The starting design is a 72-residue helical minibinder that rests its third and fourth helices against a DUF2249 domain-containing protein from Deinococci.

Target sequence: MGSRFLDNRGLEPPDPMIRTLEALEGMAPGEVLVIHNDRVPVYLLPQLADAGAEYQVEELPDGSARVRITKGA

Starting design: DEEAEIEEIIEEILELLEEEDEELYEELRKVMESGDKISPEEFIRFFMKFYRKSSSPEARRLLRKLLRLLEQ

The predicted pose of the binder on its target:
């Protein structure tokens, strides 16, 4: 099972949010997207839930975050 | 201060919505008039609906300003 990866580090708002939501829109149910952001994307997470996706957040030792996003049915 | 700046940006966004998307404007207005303050998260969720449809440079500028203030 392949997963898609978006590296959002170094981008200014709202680009990380927009890129992620646009990618999610194009995903098939069950597909996984992993994003890597400069910090935990607090304002993105409710929008993932609204889109029917599940997510898991991993905060890394350097302060950055990876979010594993699974497209829902 | 930051709170005053956020409120000003929200008013600019409301004006933009009123001009460009009456349906979303009325939806947001009803929430704000209910007497409960709208959370920043909820406001961004509403504004993103508009932004995804229009992608206007003005909407992008306002969203950037708002997110920078909230994430600082």

Binder helix 3 runs from target Tyr43 and Gln47 across Met17, Ile18 and Leu21. Helix 4 covers the target's Pro13–Pro14 loop and also reaches Tyr43. Salt bridges flank this largely nonpolar surface. All structures here are models, and every effect on binding is computed from how a structure predictor rates the interface, not measured.

Each mutant is compared with the parent sequence, the best design up to that point. Mutations are always in the binder.

## Positions 48 and 60

The first mutant changes methionine 48 to leucine and arginine 60 to methionine. Met48 lies against target Met17 and Gln47, while Arg60 touches Pro14 and pairs with Asp15. The combination is predicted to diminish binding, and no reliable pose emerges. Leucine's shorter, branched shape or the lost charge could be responsible.

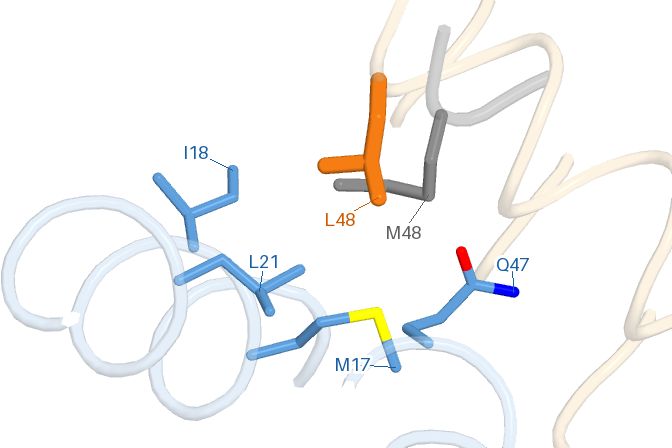
Methionine 48 to leucine near target Met17, Ile18, Leu21 and Gln47, with the old side chain gray, the new one orange and target residues blue. Here and below, any dashes link polar atoms that lie close in one sampled model; the discussion ignores those that don't recur across predictions.

## Positions 41 and 67

Glutamate 41, beside target Tyr43, goes to phenylalanine, and leucine 67, against Pro13, Pro14, Met17 and Tyr43, goes to tyrosine. Predicted binding diminishes. Phe41 adds target Val42 and Pro46 and Tyr67 keeps leucine's partners, but other helix 4 contacts rearrange and binder Leu70 leaves Tyr43. One or both rings may be too bulky.

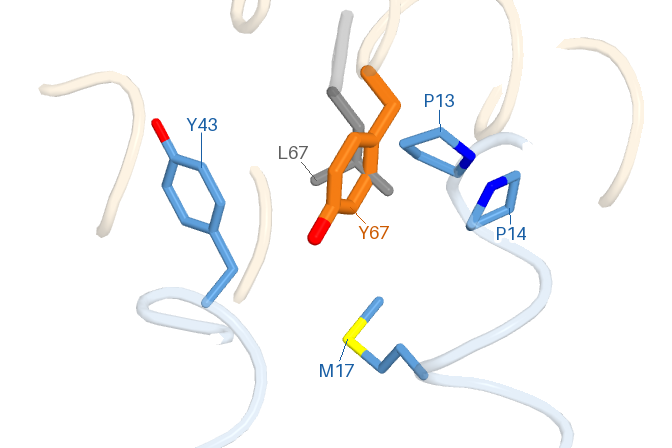
Leucine 67 to tyrosine, with target Pro13, Pro14, Met17 and Tyr43.

## Position 41

Changing glutamate 41 to glutamine removes a charge next to target Tyr43. Binding is predicted to stay about the same. Gln41 touches both Tyr43 and Pro46, so neither the charge nor the extra contact appears to matter much.

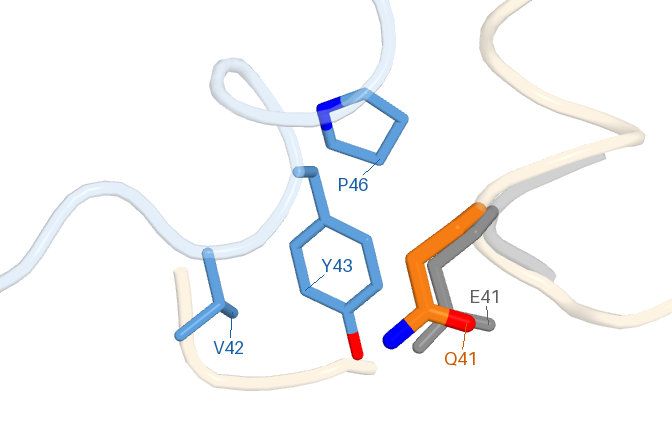
Glutamate 41 to glutamine, with target Val42, Tyr43 and Pro46.

## Position 52

Arginine 52, which leans on target Leu21 and forms a salt bridge with Glu25, is changed to tryptophan. The prediction shows little difference in binding. Trp52 covers Leu21 and Glu22, and some helix 4 contacts shift. Nonpolar packing may make up for the lost bridge.

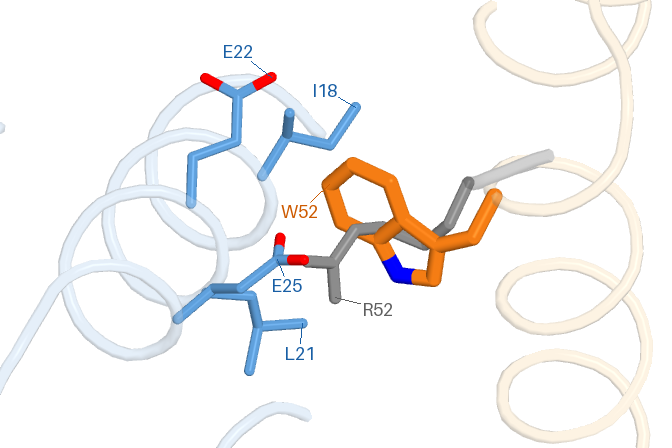
Arginine 52 to tryptophan, with target Ile18, Leu21, Glu22 and Glu25.

## Position 45

Arginine 45 to alanine trims a helix 3 side chain that touches target Pro46 and Gln47 and pairs with Asp50. This is predicted to boost binding, and the mutant becomes the parent sequence.

Ala45 keeps only Gln47, and the pose shifts. Binder Arg64 takes over target Asp15 from Arg60, Glu71 reaches Pro13, and Arg60 and Leu63 leave Pro14. The long arginine may have held the binder in a less favorable seat despite its salt bridge.

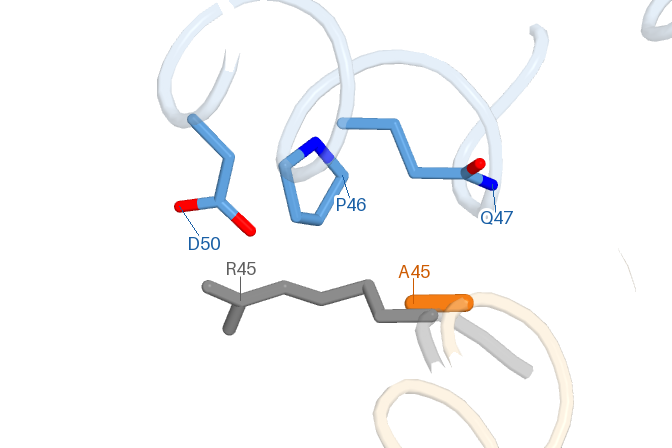
Arginine 45 to alanine, with target Pro46, Gln47 and Asp50.

## Position 51

The mutation of tyrosine 51 to arginine replaces a ring that rests on target Ile18. It is predicted to diminish binding sharply, leaving no dependable pose. A flexible, charged chain is probably a poor cover for isoleucine, even with target Glu22 nearby.

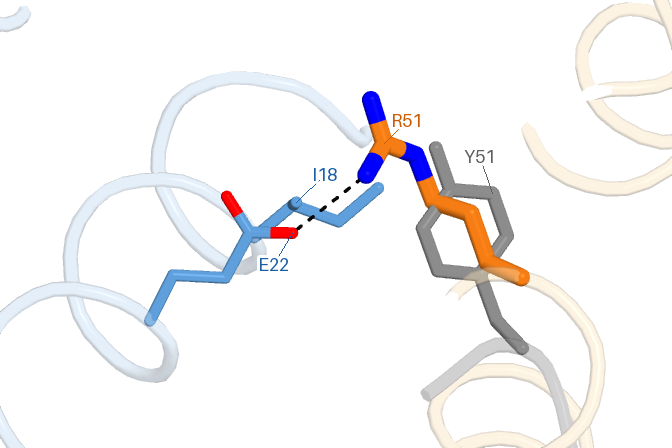
Tyrosine 51 to arginine, with target Ile18 and Glu22.

## Position 70

Leucine 70, which now only grazes target Tyr43, is changed to isoleucine. Modelled binding diminishes. Ile70 presses on Tyr43 and hydrogen bonds to it through the backbone. Helix 4 regains some starting contacts but loses those from Arg64 to target Asp15 and from Glu71 to Pro13. The closer approach may unsettle the parent's fit.

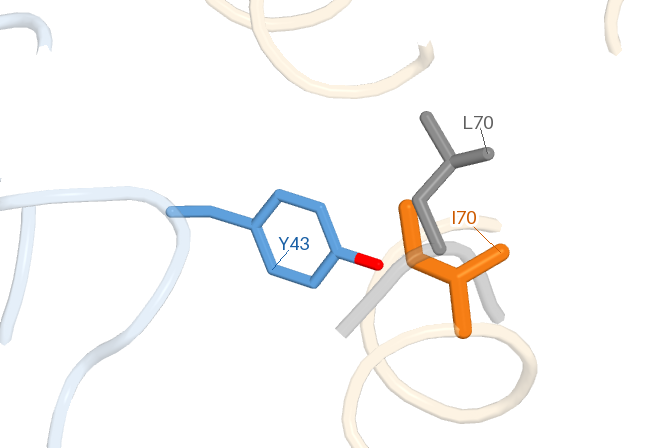
Leucine 70 to isoleucine beside target Tyr43, with the old binder superimposed on the new pose.

## Position 71

Glutamate 71 sits against target Pro13 and Tyr43, and this mutant changes it to glutamine. Predicted binding is essentially unchanged. Gln71 has the same partners, suggesting that the negative charge contributes little.

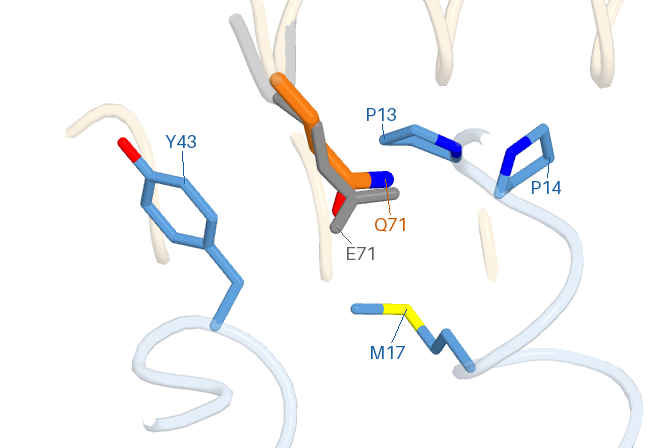
Glutamate 71 to glutamine, with target Pro13, Pro14, Met17 and Tyr43.

## Positions 41 and 48

This mutant combines glutamate 41 to alanine with methionine 48 to glutamine. Glu41 touches target Tyr43, and Met48 now spans Met17, Ile18, Leu21 and Gln47. Together they are predicted to diminish binding greatly, and the pose becomes uncertain. A polar amide amid nonpolar residues is the likelier cause, though neither mutation is tested alone.

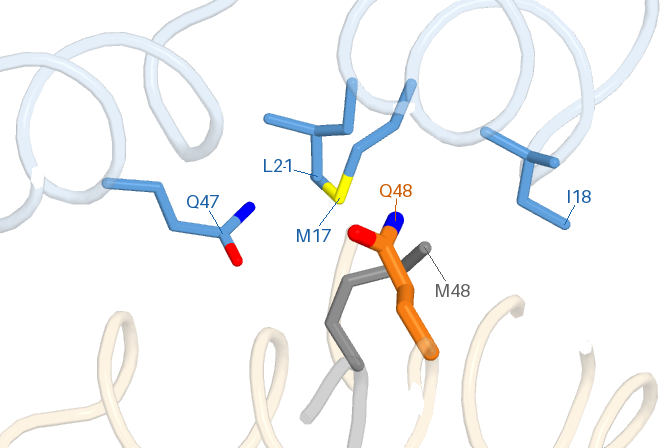
Methionine 48 to glutamine, with target Met17, Ile18, Leu21 and Gln47.

## Positions 70 and 71

Leucine 70, at the fringe of target Tyr43, and glutamate 71, on Pro13 and Tyr43, both go to phenylalanine. The computed result is greatly diminished binding, with no trustworthy placement of the binder. Two adjacent rigid rings may crowd this end of the site.

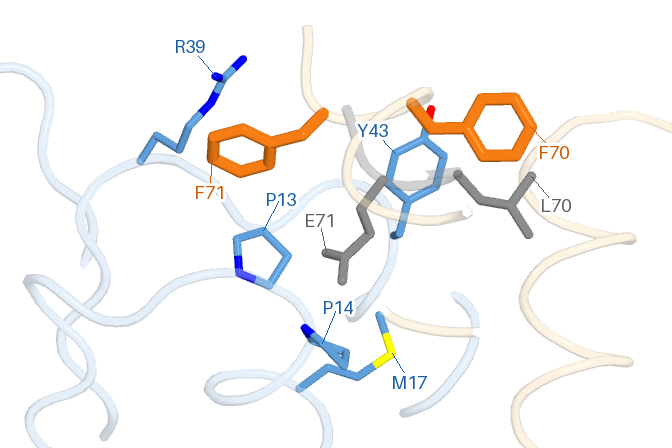
Leucine 70 and glutamate 71 to phenylalanine, with target Pro13, Pro14, Met17, Arg39 and Tyr43.

## Position 70 again

Leucine 70 to glutamate puts a charge where the binder just brushes target Tyr43. The mutation is predicted to diminish binding. Glu70 lies against Tyr43 with side-chain and backbone hydrogen bonds, but Arg64 again loses target Asp15 and Glu71 loses Pro13. As with isoleucine, closer contact here seems to come at a cost elsewhere.

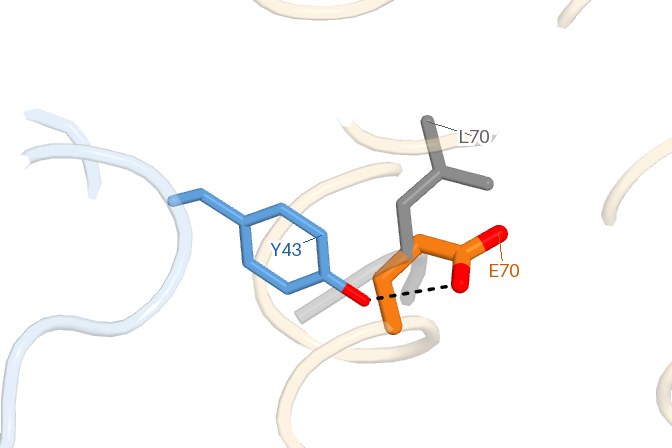
Leucine 70 to glutamate beside target Tyr43, with the old binder overlaid on the new pose.

## Position 51 again

Tyrosine 51, the ring on target Ile18, is changed to lysine. Predicted binding diminishes steeply, and the model finds no convincing pose. Like arginine, lysine trades a flat surface for a charged chain, which points to the value of the ring's packing.

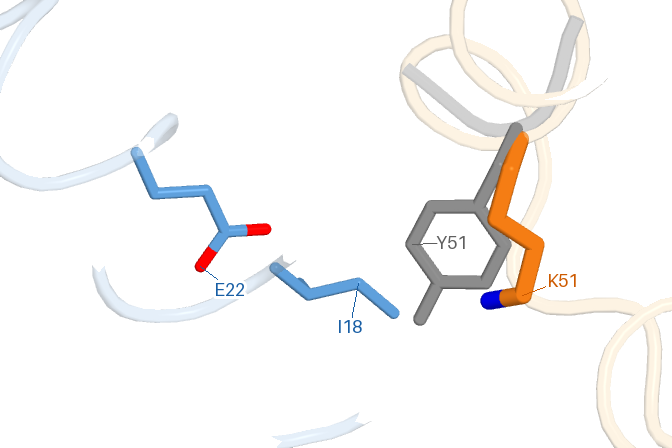
Tyrosine 51 to lysine, with target Ile18 and Glu22.

## Positions 51 and 52

Tyrosine 51 to tryptophan is paired with arginine 52 to serine, altering the contacts with target Ile18 and with Leu21 and Glu25, respectively. The pair is predicted to diminish binding severely, and no clear pose remains. Tryptophan may be too large, serine may leave Leu21 uncovered, or both.

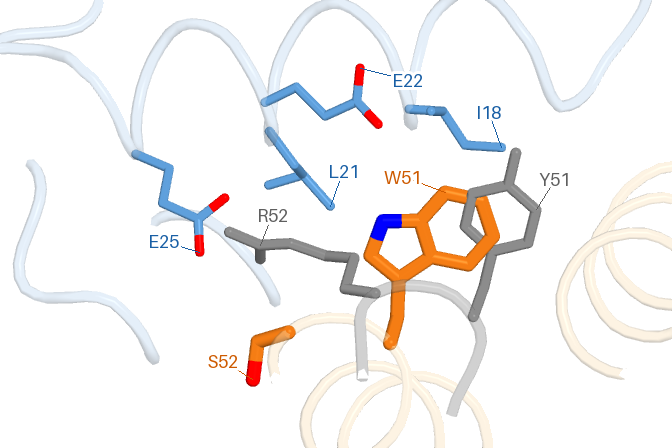
Tyrosine 51 to tryptophan and arginine 52 to serine, with target Ile18, Leu21, Glu22 and Glu25.

## Position 71 again

Glutamate 71, against target Pro13 and Tyr43, is changed to methionine. The model predicts a boost in binding, making this the new parent sequence. Met71 keeps both partners and adds Pro14 and Met17. Since glutamine made no difference, the gain probably comes from a flexible nonpolar chain fitting among these residues, rather than from removing the charge.

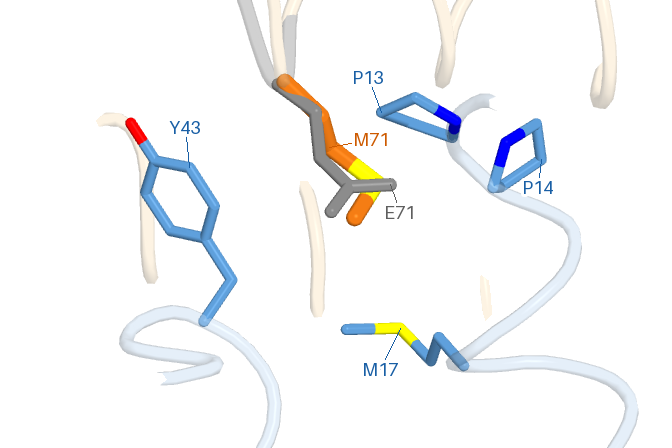
Glutamate 71 to methionine, with target Pro13, Pro14, Met17 and Tyr43.

## Position 7

Glutamate 7 to methionine alters a helix 1 residue with no consistent target contact. Predicted binding holds level. Met7 likewise stays off the target, which probably explains the result.

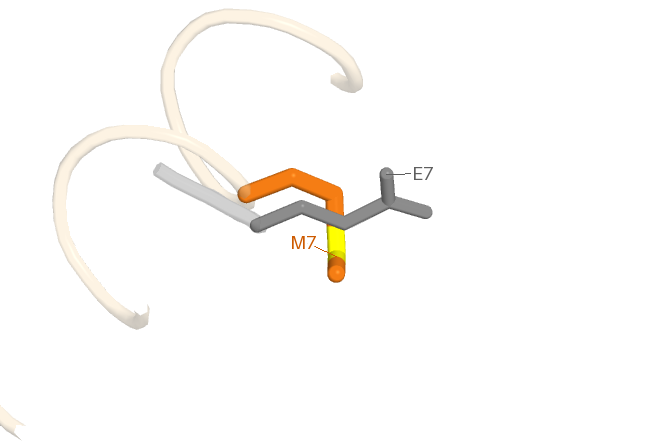
Glutamate 7 to methionine, with no target residue close enough to draw.

## Position 68

Arginine 68, which rests on target Pro13, is changed to lysine. No appreciable change in binding is predicted. Lys68 forms a salt bridge with target Glu12 instead, while binder Arg52 slips off Leu21. These exchanges may roughly cancel.

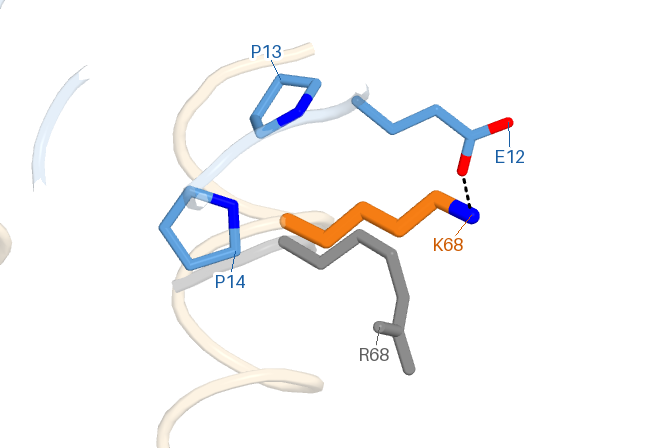
Arginine 68 to lysine, with target Glu12, Pro13 and Pro14.

## Position 70 revisited

Leucine 70 to alanine shortens the side chain that skims target Tyr43. Binding is predicted to remain much as before. Ala70 also makes only marginal contact, so leucine's bulk seems dispensable.

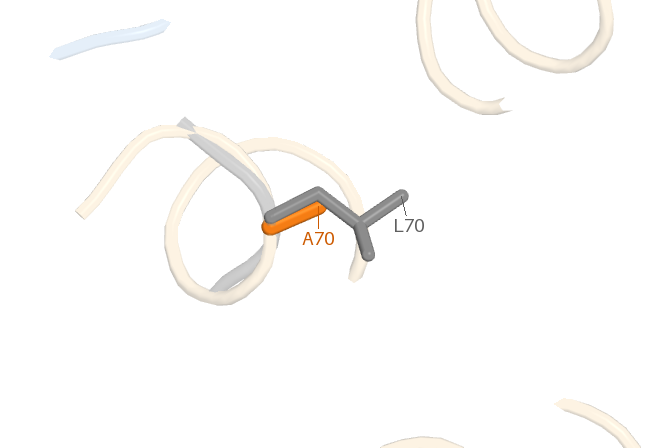
Leucine 70 to alanine, with no target residue near enough to show.

## Positions 41 and 52

Glutamate 41 to alanine is combined with arginine 52 to leucine. Glu41 touches target Tyr43, while Arg52 lies on Leu21 and pairs with Glu25. The pair is predicted to boost binding and is carried into the parent sequence.

Ala41 still meets Tyr43, and Leu52 packs against Leu21 and Glu25. Binder Arg60 gains a salt bridge with target Glu22, and Leu67 gains contact with Met17. Compact nonpolar side chains may let the helices settle more closely, but the credit cannot be divided between the mutations. The result does strengthen the suspicion that Gln48 caused the loss in the earlier Ala41 mutant.

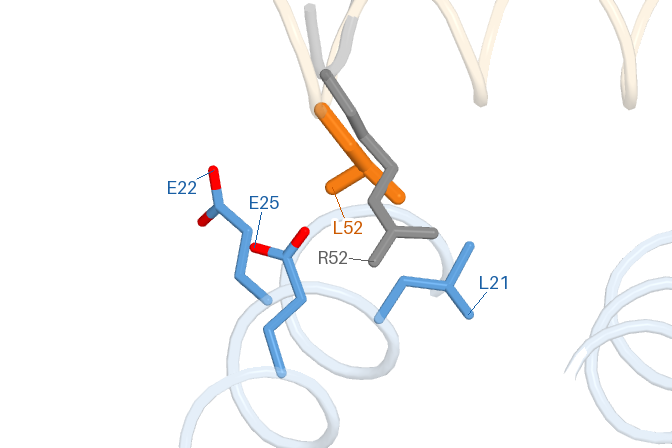
Arginine 52 to leucine, with target Leu21, Glu22 and Glu25.

## Position 60

Arginine 60, now paired with target Glu22, is changed to lysine. Computed binding is about the same. Lys60 scarcely reaches Glu22, suggesting that this bridge adds little.

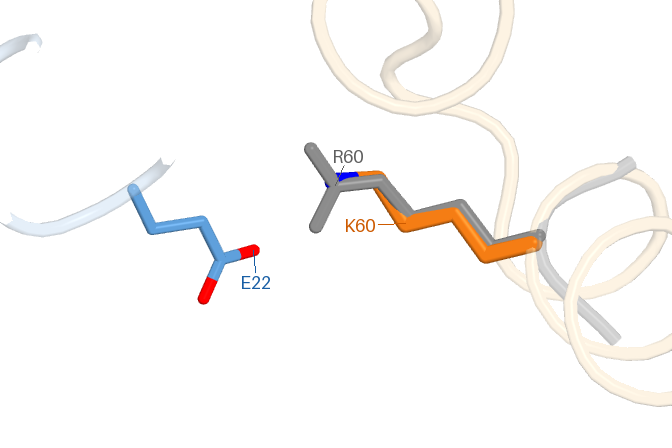
Arginine 60 to lysine, with target Glu22.

## The final design

The best design carries four mutations: glutamate 41 to alanine, arginine 45 to alanine, arginine 52 to leucine and glutamate 71 to methionine. It is predicted to bind far better than the starting design, with a confidently modelled interface.

Final design: DEEAEIEEIIEEILELLEEEDEELYEELRKVMESGDKISPAEFIAFFMKFYLKSSSPEARRLLRKLLRLLMQ

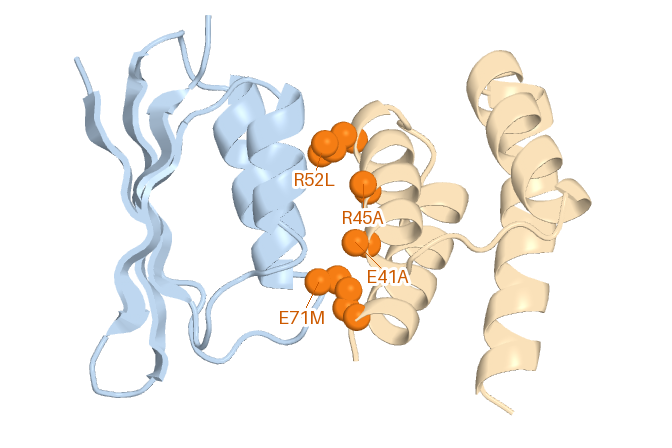
The whole final complex, with the target pale blue, the binder pale orange and the side chains that differ from the start as orange spheres.

## What this target wants from a binder

The predictions favor close nonpolar packing over the target's Pro13, Pro14, Met17, Ile18, Leu21 and Tyr43. On binder helix 3, Ile44 covers Met17 and Tyr43, Met48 spans the center, Tyr51 rests on Ile18, and Leu52 lies on Leu21. On helix 4, Leu67 and a flexible, nonpolar Met71 cover the proline loop and Met17, with Met71 also reaching Tyr43. The evidence is most direct for tyrosine at 51 and methionine at 71. Positions 48, 67 and 44 are less certain, since the first two change only in double mutants and the last is untested.

Along the edge, the models favor alanine at binder position 45, and alanine at 41 together with leucine at 52. Position 70 does best with leucine or alanine, which make little contact. Binder Arg60 and Arg64 pair with target Glu22 and Asp15, but salt bridges are a poor guide here, as two of the favored mutants give one up.

The predictions argue against a positive charge at binder position 51 and against isoleucine or glutamate at 70. More tentatively, they disfavor replacing Met48 and adding pairs of aromatic rings around target Tyr43. Extra contacts appear to help only when the rest of the interface stays well seated.